# A Nanobody Against a Bacterial 3-Hydroxyacyl-CoA Dehydrogenase

The target is a bacterial 3-hydroxyacyl-CoA dehydrogenase, possibly shown here as a single domain. Enzymes of this family oxidize the 3-hydroxy group of fatty acyl-CoA molecules. The binder is a nanobody of 124 residues. Every structure and every binding outcome below is computed by a model, and none has been measured in the laboratory.

Target sequence: MKLQDKSVLITGAGSGLGFETCKILAAAGARVAGFDRDADALAGLAERIGTPLFTHALDVTDEEAVRLAVDRACEEFGAVHAVINCAGVGDAAKTVSRGEVFPSEVWHKVISINLTGTFNMVKYGALAMMRNEPDVETGERGVIVNTSSGAAKHGQMGQAAYAASKAGVLGLTLPVARDLAGDSIRVVAISPGLFDTAMVAGLPDKVRDALVQKMILFPNRMGTGAEFGALVQHIIENSYLNATSIDLDAGARMTNR

Starting nanobody sequence: QVQLQESGGGLVQAGGSLRLSCATSTHIDNLAVVAWFRQAPGKEREFVAVLKFSGDYTDYANSVKNRFTISRDNAKNTVYLQMNSLKPEDTAVYYCAAIVVLFDAESSEKLFNWGQGTQVTVSS

Backbone model:
């Protein structure tokens, strides 16, 4: 669907790829709702982007809060046309280290945010999209874009929980797309490689080069927030993309660590 | 969170040597990258050296190339900065910093964990 004047919900909006996606889609004329658990990051978001947007503090693992936040965005915009799930955490631990097993609280945290939280947004976002009239040009009611990772297939040491959560996001893609096909709602995942977010952008070039050394084919650098946001915009606007995942990683193959 | 502690700073004459240590609270094997930075009074913090543990990749700022060497001791969970042929311009507080996870592009967690710094003073 054409993105202009469409209502887009973005999780993880306070930092990283979620922030960059807010910036790109707002500049393209979307009505953006930014969600993040960090209320302080949200408070400065409109100024950092250079345009007003709706914000709402949200823990995606809180299903009732997700329902209420989606309802708030519907009240603000009149509809929900896209959900972009960028909220995630990468807490790591080895399976066993110095005679101690992987901490269960790390497992539950990562699974609940990356996988359960994504699915909470999927089901309440889809419920809101089902109320939409089909787009006059494409016939679609909405699109859901989830963030997986290259780690889902090529995870490094210490990433058991992260890799499992992101593989679960890949795994839900086709079943959810099948469930929603009769409602004209698309589901697509992005598997990003290593991205140069605002936090990484302050690193010296030689530190960034060291991070990517021997892992990336071409271009031999981190991806940019603009490159991620451009793919998200393309997924929204190219209605033939459905029930699939797209690697955005410059051919990255991760080393053991 | 990973905690880092620098040590080994001090006063040294120009042309002398020092070895800085960065002790980590976790196994070095859990880290992706350790880097050294320095900050002279009234100046911005600048890059000195980086070690990526996978493949033992190292790189250096041009101003310290061939004089400084970054290395590690896995048994001690420690990264070192060997500083040779020291110059007065090397006078600064030296910080180590670590990166834990590589595939966390959408994470809200901080990328670097920083140490508290150690003073190096090179007298002419």
């Amino acid at each position: 669907m054409k993105l202009q004047d469409k209502s887009v919900l973005i999780t993880g909006a306070g930092s990283g790829l979620g922030f960059e996606t807010c910036k790109i889609l707002a500049a393209a004329g979307a009505r953006v709702a930014g969600f993040d658990r960090d209320a302080d990051a949200l408070a400065g978001l409109a100024e950092r982007i250079g345009t007003p947007l709706f914000t709402h503090a949200l823990d995606v693992t809180d299903e009732e809060a997700v329902r209420l936040a989606v309802d708030r965005a519907c009240e603000e915009f009149g509809a929900v046309h896209a959900v972009i799930n960028c909220a995630g955490v990468g807490d790591a631990a080895k399976t066993v280290s110095r005679g101690e097993v992987f901490p269960s609280e790390v497992w539950h945290k990562v699974i609940s945010i990356n996988l359960t939280g994504t699915f909470n947004m999927v089901k309440y976002g889809a419920l809101a999209m089902m109320r939409n009239e089909p787009d006059v040009e494409t016939g679609e009611r909405g699109v859901i874009v989830n963030t997986s990772s290259g780690a889902a297939k090529h995870g490094q040491m210490g990433q058991a929980a992260y890799a499992a959560s992101k593989a679960g996001v890949l795994g839900l893609t086709l079943p959810v797309a099948r469930d929603l096909a009769g409602d004209s709602i698309r589901v697509v995942a992005i598997s990003p490689g290593l991205f140069d977010t605002a936090m990484v952008a302050g690193l010296p070039d030689k530190v960034r080069d060291a991070l990517v050394q021997k892992m990336i084919l071409f271009p031999n650098r981190m991806g940019t927030g603009a490159e991620f946001g451009a793919l998200v915009q393309h997924i929204i606007e190219n209605s033939y993309l459905n029930a699939t995942s797209i690697d955005l990683d410059a051919g990255a193959r991760m080393t053991n660590r | 969170q990973v905690q880092l502690q620098e040590s080994g700073g001090g006063l040294v004459q120009a042309g002398g040597s020092l070895r800085l240590s960065c002790a980590t609270s976790t196994h070095i094997d859990n880290l992706a990258v350790v880097a050294w930075f320095r900050q002279a009074p009234g100046k911005e913090r600048e890059f000195v050296a980086v070690l990526k543990f996978s493949g033992d990749y190292t790189d250096y700022a041009n101003s310290v190339k061939n004089r400084f060497t970054i290395s590690r001791d896995n048994a001690k969970n420690t990264v070192y900065l060997q500083m040779n042929s020291l110059k007065p311009e090397d006078t600064a507080v030296y910080y180590c910093a670590a990166i834990v996870v590589l595939f966390d592009a959408e994470s809200s967690e901080k990328l670097f964990n920083w140490g508290q710094g150690t003073q190096v003073t090179v007298s002419s």

Residues are numbered sequentially along each chain, so the nanobody numbers may differ from those of standard antibody schemes.

The site combines helices, strands and loops. One part is greasy, with the target's Val207, Ala210 and Leu211 on helices and its Leu203 and Pro204 on a loop. Around it lie basic residues, among them the target's Lys166, Lys206 and Arg257, and polar ones such as its Tyr162 and Gln213.

The starting nanobody meets this surface with all three CDRs and some framework residues. Its Val50 and Tyr57, in CDR2, lie on the greasy helix, while its Asp29, Asp59 and Glu106 form salt bridges with the target's Arg257, Lys206 and Lys166. Each mutant below is compared with the reference, meaning the best design so far, and the starting nanobody is the first reference.

## Proline in Place of Asp59, Alanine in Place of Ser108

Asp59 sits in CDR2 of the binder, where it rests against the target's Lys206 and forms a salt bridge with it. Ser108, in CDR3, only grazes the target's Ser15, Arg37, Gly88 and Val89. The mutant changes both at once.

The double substitution is computed to be unfavorable, and the reference stays as it is. The model gives no reliable placement for either new side chain, so new contacts cannot be described. Proline carries no charge and cannot replace the salt bridge to Lys206, which may contribute to the loss, but the share of each substitution is unknown.

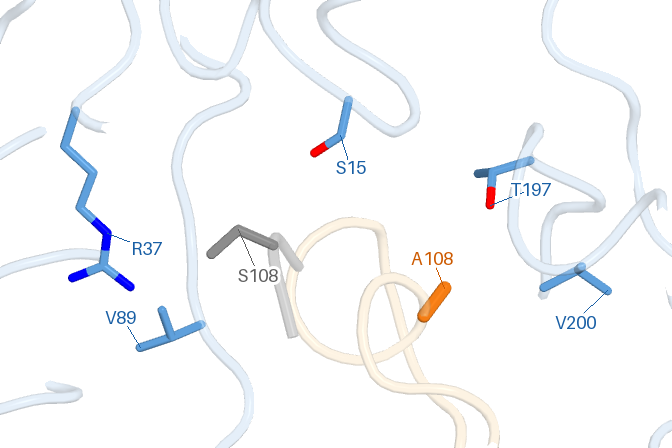
Alanine in place of the binder's Ser108, laid onto the earlier design's pose, near the target's Ser15, Arg37, Val89, Thr197 and Val200; the old side chain is gray, the new one orange and the target's residues blue. Each close-up shows one of several predicted models, with close polar atoms joined by dashes; the discussion ignores those that don't recur across predictions.

## Lysine in Place of Ser108

This mutant changes Ser108 alone, the CDR3 residue with only slight contact to the target. Lysine is much longer than serine and adds a positive charge.

The substitution is predicted to improve binding, and the mutant becomes the reference. Lys108 now hydrogen-bonds to the target's Ser15. Elsewhere in CDR3, the binder's Phe103 gives up its contacts with the target's Gly150 and Ala151, while its Phe112 gains one with the target's Val207. The likely benefit is reach, since a longer polar side chain can find a partner that serine does not.

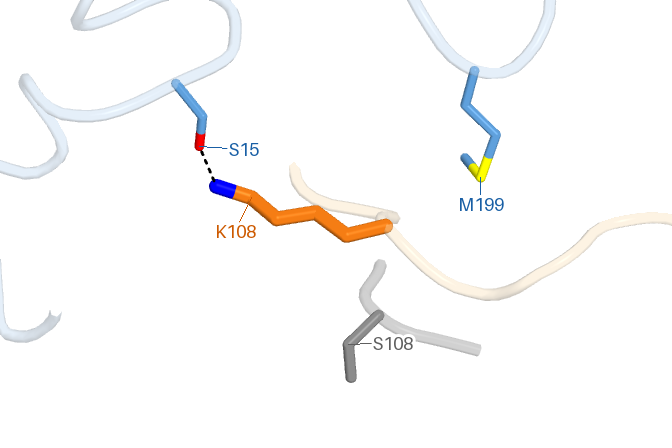
Lysine in place of the binder's Ser108, with the old binder laid onto the new pose, near the target's Ser15 and Met199.

## Proline in Place of Leu102, Leucine in Place of Phe112

Both positions are in CDR3. Leu102 of the binder just brushes the target's Gln156 and Gln159, whereas Phe112 lies against the target's Leu203 and Val207. One substitution introduces a rigid residue, and the other trades an aromatic ring for a smaller greasy side chain.

The predicted effect of the pair is positive, and this mutant is the new reference. Pro102 settles against the target's Ala92, Gln156, Gly158 and Gln159. Leu112 keeps Leu203 but loses Val207. The neighboring Val101 of the binder also gains contacts, with the target's Gln156, Met157 and Arg257. The fuller contact around position 102 may explain the gain, although the two substitutions are never separated.

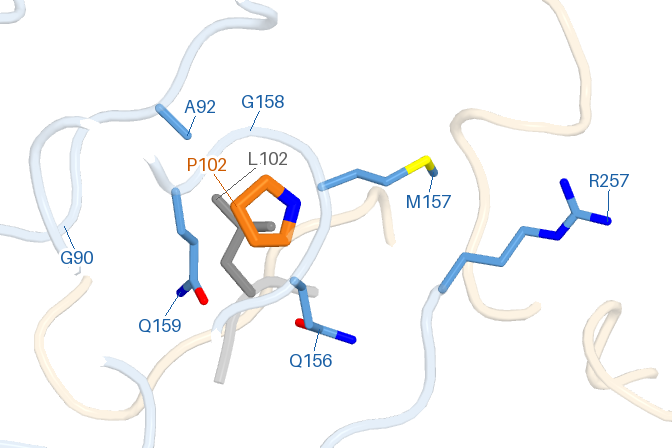
Proline in place of the binder's Leu102, near the target's Gly90, Ala92, Gln156, Met157, Gly158, Gln159 and Arg257.

## Serine in Place of Asp104, Aspartate in Place of Glu106

Asp104 of the binder lies against the target's Tyr162. Glu106, close by in CDR3, does more: it forms a salt bridge with the target's Lys166, hydrogen-bonds to Tyr162 and to the backbone of Val89, and touches Gly88. The mutant shortens the acid at 106 and removes the one at 104.

Predicted affinity is essentially unchanged, and the reference is kept. Ser104 still touches Tyr162, and Asp106 retains both the salt bridge with Lys166 and the hydrogen bond to Tyr162. Aspartate has the same charge as glutamate, which probably helps position 106 accept the swap.

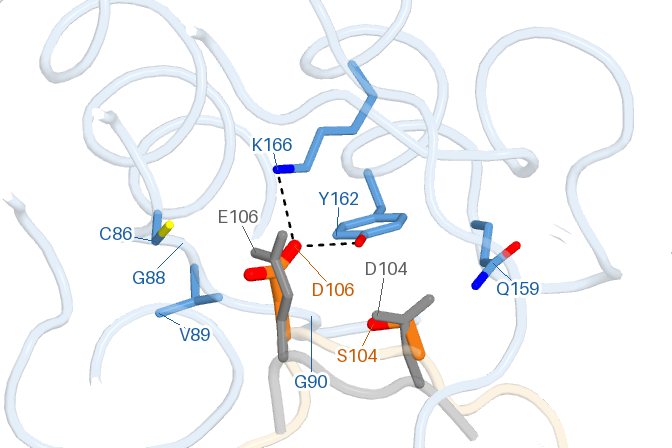
Aspartate in place of the binder's Glu106 and serine in place of its Asp104, near the target's Cys86, Gly88, Val89, Gly90, Gln159, Tyr162 and Lys166.

## Proline in Place of Ala105

Ala105 is a small CDR3 residue of the binder that makes only marginal contact with the target's Thr197 and Met199. Proline is bulkier and more rigid.

The model sees no real difference between this mutant and the reference, which therefore stands. Pro105 lies against the target's Gly90 and Tyr162, but other contacts disappear, including the salt bridge between the binder's Asp29 and the target's Arg257. Gains and losses may roughly cancel.

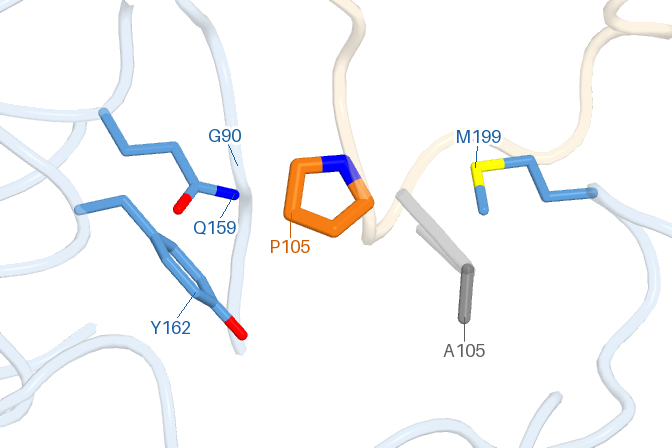
Proline in place of the binder's Ala105, with the old binder laid onto the new pose, near the target's Gly90, Gln159, Tyr162 and Met199.

## Threonine in Place of Tyr57, Arginine in Place of Leu112

Tyr57, in CDR2 of the binder, covers the target's Ala210 and Gln213. Leu112, in CDR3, sits against the target's Leu203. The mutant puts a small side chain at the first position and a charged one at the second.

The pair is computed to be strongly unfavorable, so the reference does not change. Thr57 still meets Gln213 but no longer reaches Ala210, and Arg112 finds no lasting contact on the target. Lost size at 57 and a charge in place of a greasy side chain at 112 are both plausible causes, and the result does not separate them.

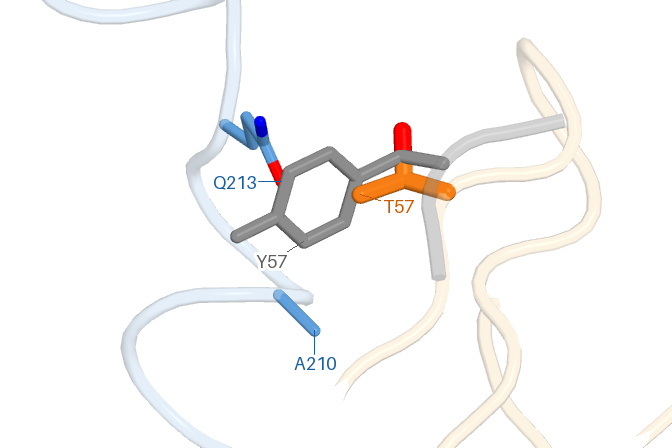
Threonine in place of the binder's Tyr57, near the target's Ala210 and Gln213.

## Asparagine in Place of Asp29

Asp29, in CDR1 of the binder, lies on the target's Arg257 and forms a salt bridge with it. Asparagine is nearly the same size but has no charge.

The predicted effect is neutral, and the reference remains in place. Asn29 still touches Arg257 and now hydrogen-bonds to it. That polar contact probably makes up for much of the missing charge attraction.

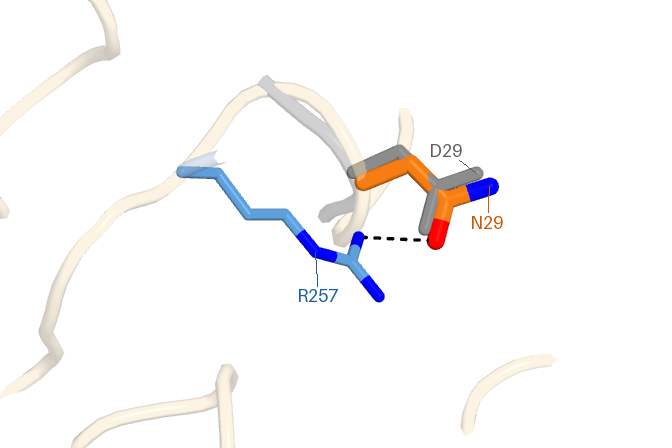
Asparagine in place of the binder's Asp29, near the target's Arg257.

## Lysine in Place of Glu106

Here Glu106 of the binder, with its salt bridge to the target's Lys166 and its hydrogen bonds to Tyr162 and the backbone of Val89, is replaced by a residue of opposite charge.

Binding is predicted to be about as strong as before, and the reference is retained. Lys106 has no steady contact with the target. Small gains appear elsewhere, such as the binder's Asp104 against the target's Leu194, but the contacts do not explain why so large a local loss costs so little.

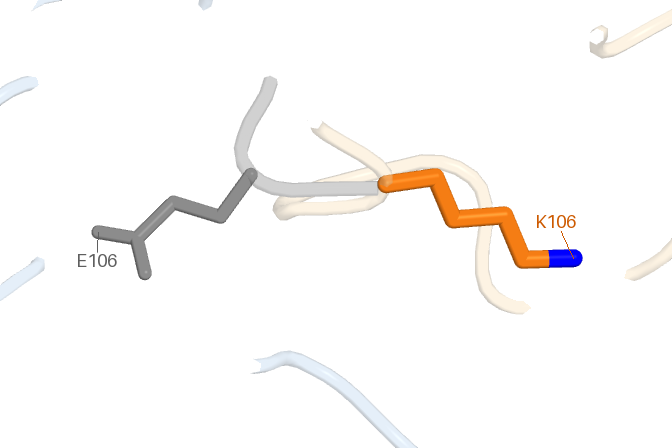
Lysine in place of the binder's Glu106, with the old binder laid onto the new pose and no target residue close enough to be drawn.

## Asparagine in Place of Lys108

In the current reference, the binder's Lys108 makes only light contact with the target's Ser15 and Asp36. Asparagine is shorter and uncharged, but still polar.

This substitution leaves predicted affinity about level, and Lys108 stays in the reference. Asn108 hydrogen-bonds to Ser15. A polar group able to meet Ser15 may be enough here, with or without a positive charge.

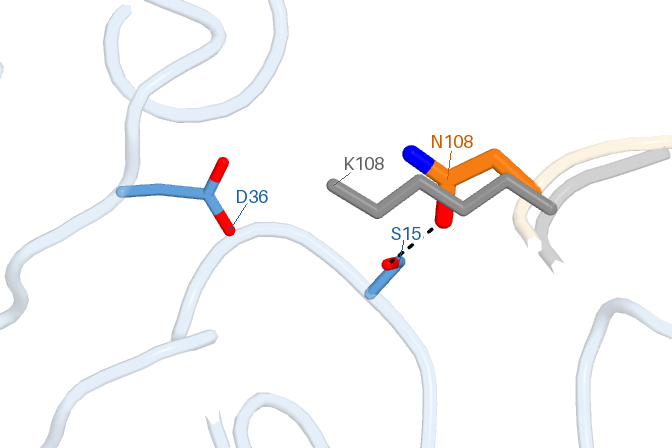
Asparagine in place of the binder's Lys108, near the target's Ser15 and Asp36.

## Glutamate in Place of Asp29, Glutamate in Place of Asp104

Both substitutions lengthen an acidic side chain of the binder without changing its charge. Asp29 forms the salt bridge with the target's Arg257, and Asp104 lies against the target's Tyr162.

Together they are predicted to impair binding, and the reference is unchanged. Glu29 still touches Arg257 but loses the salt bridge, while Glu104 gains hydrogen bonds to the target's Ser149, Gln159 and Tyr162. The contacts do not clearly account for the loss. The extra length may suit one or both places poorly, but the pair cannot show which.

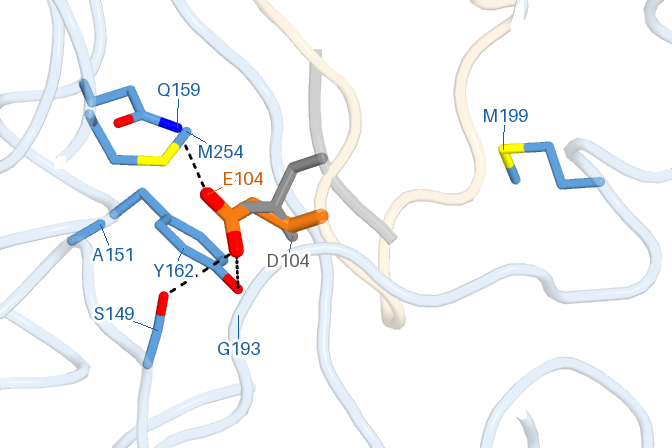
Glutamate in place of the binder's Asp104, near the target's Ser149, Ala151, Gln159, Tyr162, Gly193, Met199 and Met254.

## Aspartate in Place of Asn30, Tyrosine in Place of Val101

Asn30, in CDR1 of the binder, hydrogen-bonds to the target's Lys94. Val101, in CDR3, rests on the target's Gln156, Met157 and Arg257. The mutant brings in a negative charge at 30 and a large aromatic side chain at 101.

Predicted affinity is higher, and this mutant becomes the reference. Asp30 forms a salt bridge with Lys94. Tyr101 has only light contact with the target's Gln156, Met254 and Thr255. The new charge pairing is the more visible possible reason, though the effect of tyrosine is not isolated.

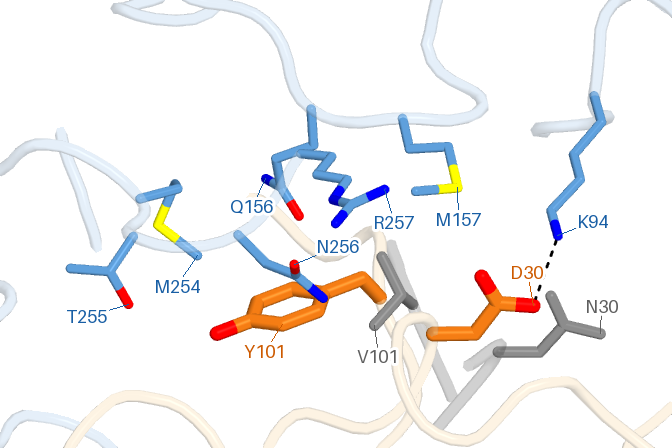
Tyrosine in place of the binder's Val101 and aspartate in place of its Asn30, near the target's Lys94, Gln156, Met157, Met254, Thr255, Asn256 and Arg257.

## Methionine in Place of Val50, Lysine in Place of Tyr101

Val50, in CDR2 of the binder, nestles against the target's Val207 and Ala210. Tyr101, in CDR3, lightly meets the target's Gln156, Met254 and Thr255.

The predicted effect is negative and large, so the reference holds. Met50 keeps Ala210 but not Val207, and Lys101 lies close to the target's Arg257. Two positive charges repel, which may be part of the problem, but the change at 50 could matter as well.

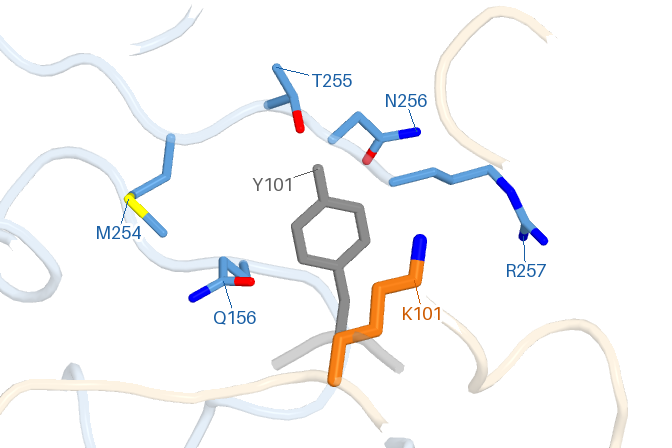
Lysine in place of the binder's Tyr101, near the target's Gln156, Met254, Thr255, Asn256 and Arg257.

## Leucine in Place of Ile99, Arginine in Place of Pro102

Ile99 of the binder lies against the target's Leu211, and Pro102 against the target's Ala92, Gln156 and Gln159. Both are in CDR3. The first substitution is a close greasy match, while the second brings in a long, charged side chain.

Predicted affinity is much lower, and the reference carries on unaltered. Leu99 keeps its contact with Leu211. Arg102 holds on to Ala92 alone, and the binder's Asp104 loses its hydrogen bonds to the target's Gln159 and Tyr162. The poorer fit of arginine at 102 is the likelier cause, though the pair leaves some doubt.

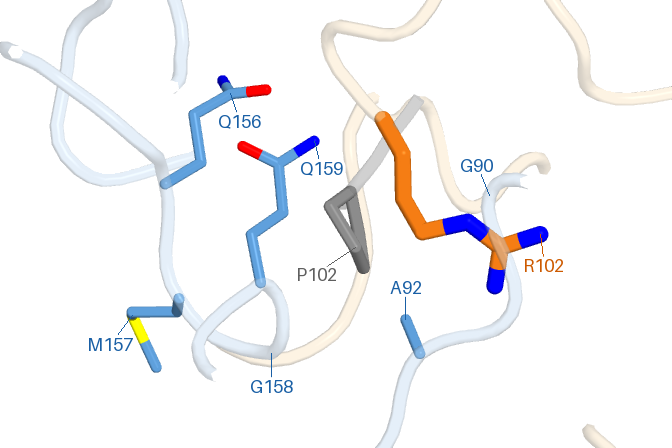
Arginine in place of the binder's Pro102, near the target's Gly90, Ala92, Gln156, Met157, Gly158 and Gln159.

## Glutamine in Place of Tyr57, Phenylalanine in Place of Ser107

Tyr57 of the binder again covers the target's Ala210 and Gln213. Ser107, in CDR3, sits against the target's Met199. One substitution removes an aromatic ring, and the other adds one.

The mutant is computed to be highly unfavorable and is not carried forward. Gln57 touches and hydrogen-bonds to Gln213 but loses Ala210, and the bulky Phe107 only skims the target's Thr197 and Met199. Loss of the aromatic ring at 57 is one likely cause, and crowding at 107 is another possibility.

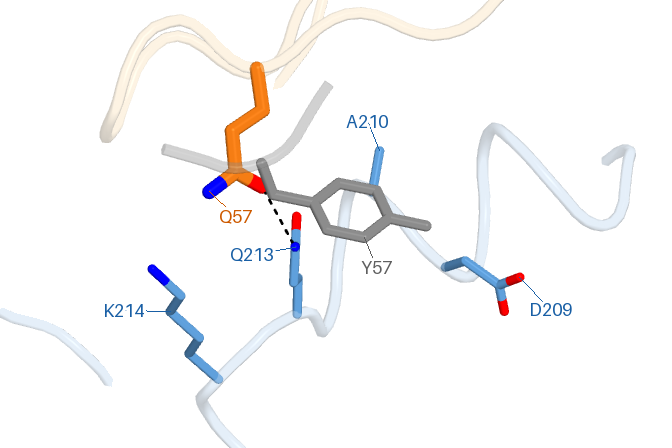
Glutamine in place of the binder's Tyr57, near the target's Asp209, Ala210, Gln213 and Lys214.

## Serine in Place of Phe103, Isoleucine in Place of Lys110

Phe103, in CDR3 of the binder, sits among the target's Leu194, Leu211 and Met254, and its backbone hydrogen-bonds to Gln156. Lys110 has only faint contact with the target's Ala198, Met199 and Ala201.

The pair is predicted to impair binding severely, and the reference is kept. Ser103 barely meets Leu194, and the binder's Pro102 loses its contacts with the target too. Ile110 does gain the target's Met199 and Val200. Serine is too small and polar to replace a large greasy ring, which probably outweighs that gain.

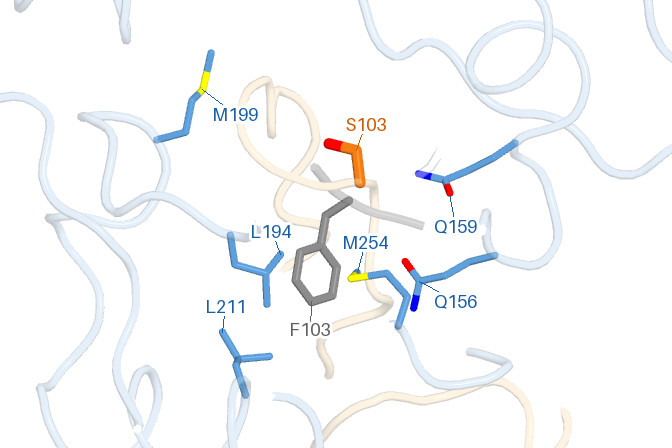
Serine in place of the binder's Phe103, near the target's Gln156, Gln159, Leu194, Met199, Leu211 and Met254.

## Asparagine in Place of Leu31, Lysine in Place of Leu112

Leu31, in CDR1 of the binder, has no steady contact with the target. Leu112, in CDR3, rests on the target's Leu203.

The predicted effect is negative, and the reference survives. Asn31 gains contacts with the target's Met215 and Met254 and a hydrogen bond to the backbone of Thr255, but Lys112 has no lasting contact. The whole pose also shifts, breaking the salt bridge between the binder's Asp30 and the target's Lys94. A charged side chain in place of Leu112 may contribute, but the shift makes any single cause uncertain.

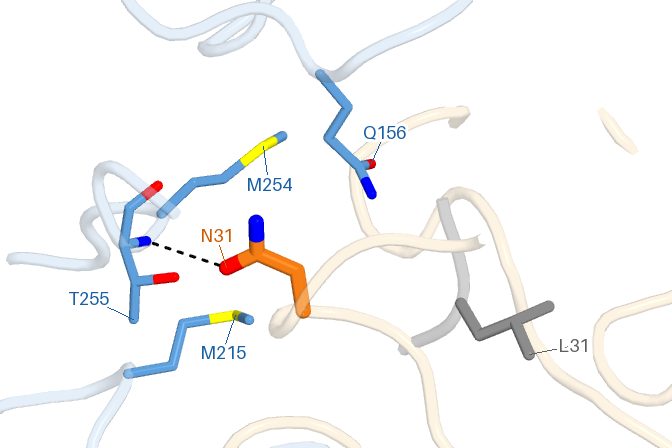
Asparagine in place of the binder's Leu31, with the old binder laid onto the new pose, near the target's Gln156, Met215, Met254 and Thr255.

## The Best Design

The best design overall is the mutant that introduced Asp30 and Tyr101. It also carries Lys108, Pro102 and Leu112 from earlier steps, and its predicted affinity is far higher than that of the starting nanobody.

Final nanobody sequence: QVQLQESGGGLVQAGGSLRLSCATSTHIDDLAVVAWFRQAPGKEREFVAVLKFSGDYTDYANSVKNRFTISRDNAKNTVYLQMNSLKPEDTAVYYCAAIVYPFDAESKEKLLNWGQGTQVTVSS

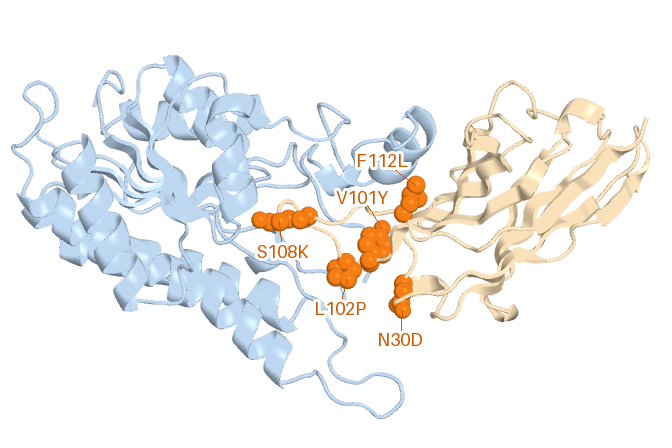
The whole final complex, with the target in pale blue, the binder in pale orange and the side chains that differ from the start shown as orange spheres.

## What This Target Wants from a Binder

The predictions favor greasy and aromatic side chains over the target's greasy surface. At binder position 57, tyrosine covers Ala210 and Gln213, and both mutants that replace it, with threonine or glutamine, fare far worse. Phenylalanine at 103 fills a similar role against Leu194, Leu211 and Met254. At 112, leucine suits the target's Leu203, while arginine and lysine both lose that contact. All these changes came in pairs, so the lessons are likely rather than proven, even within the model.

At 102, proline belongs to a favorable pair and arginine to a very unfavorable one, which suggests a compact, uncharged residue beside Ala92, Gln156 and Gln159. At 101, tyrosine appears in a favorable pair, while lysine, close to the target's Arg257, appears in a poor one.

Acidic side chains suit the target's basic residues, but not equally everywhere. Aspartate at 30 pairs with Lys94 in a favorable mutant, and aspartate at 59 pairs with Lys206 in every reference. At 29, asparagine does about as well as aspartate beside Arg257, so charge is not essential there. Position 106 is more tolerant still, since even lysine changes little despite losing the salt bridge with Lys166.

At 108, lysine alone improves on serine, and asparagine matches lysine, so a polar side chain able to reach Ser15 looks useful. The predictions advise against shrinking Tyr57 or Phe103, placing positive charge at 101, 102 or 112, and assuming that every visible contact matters equally.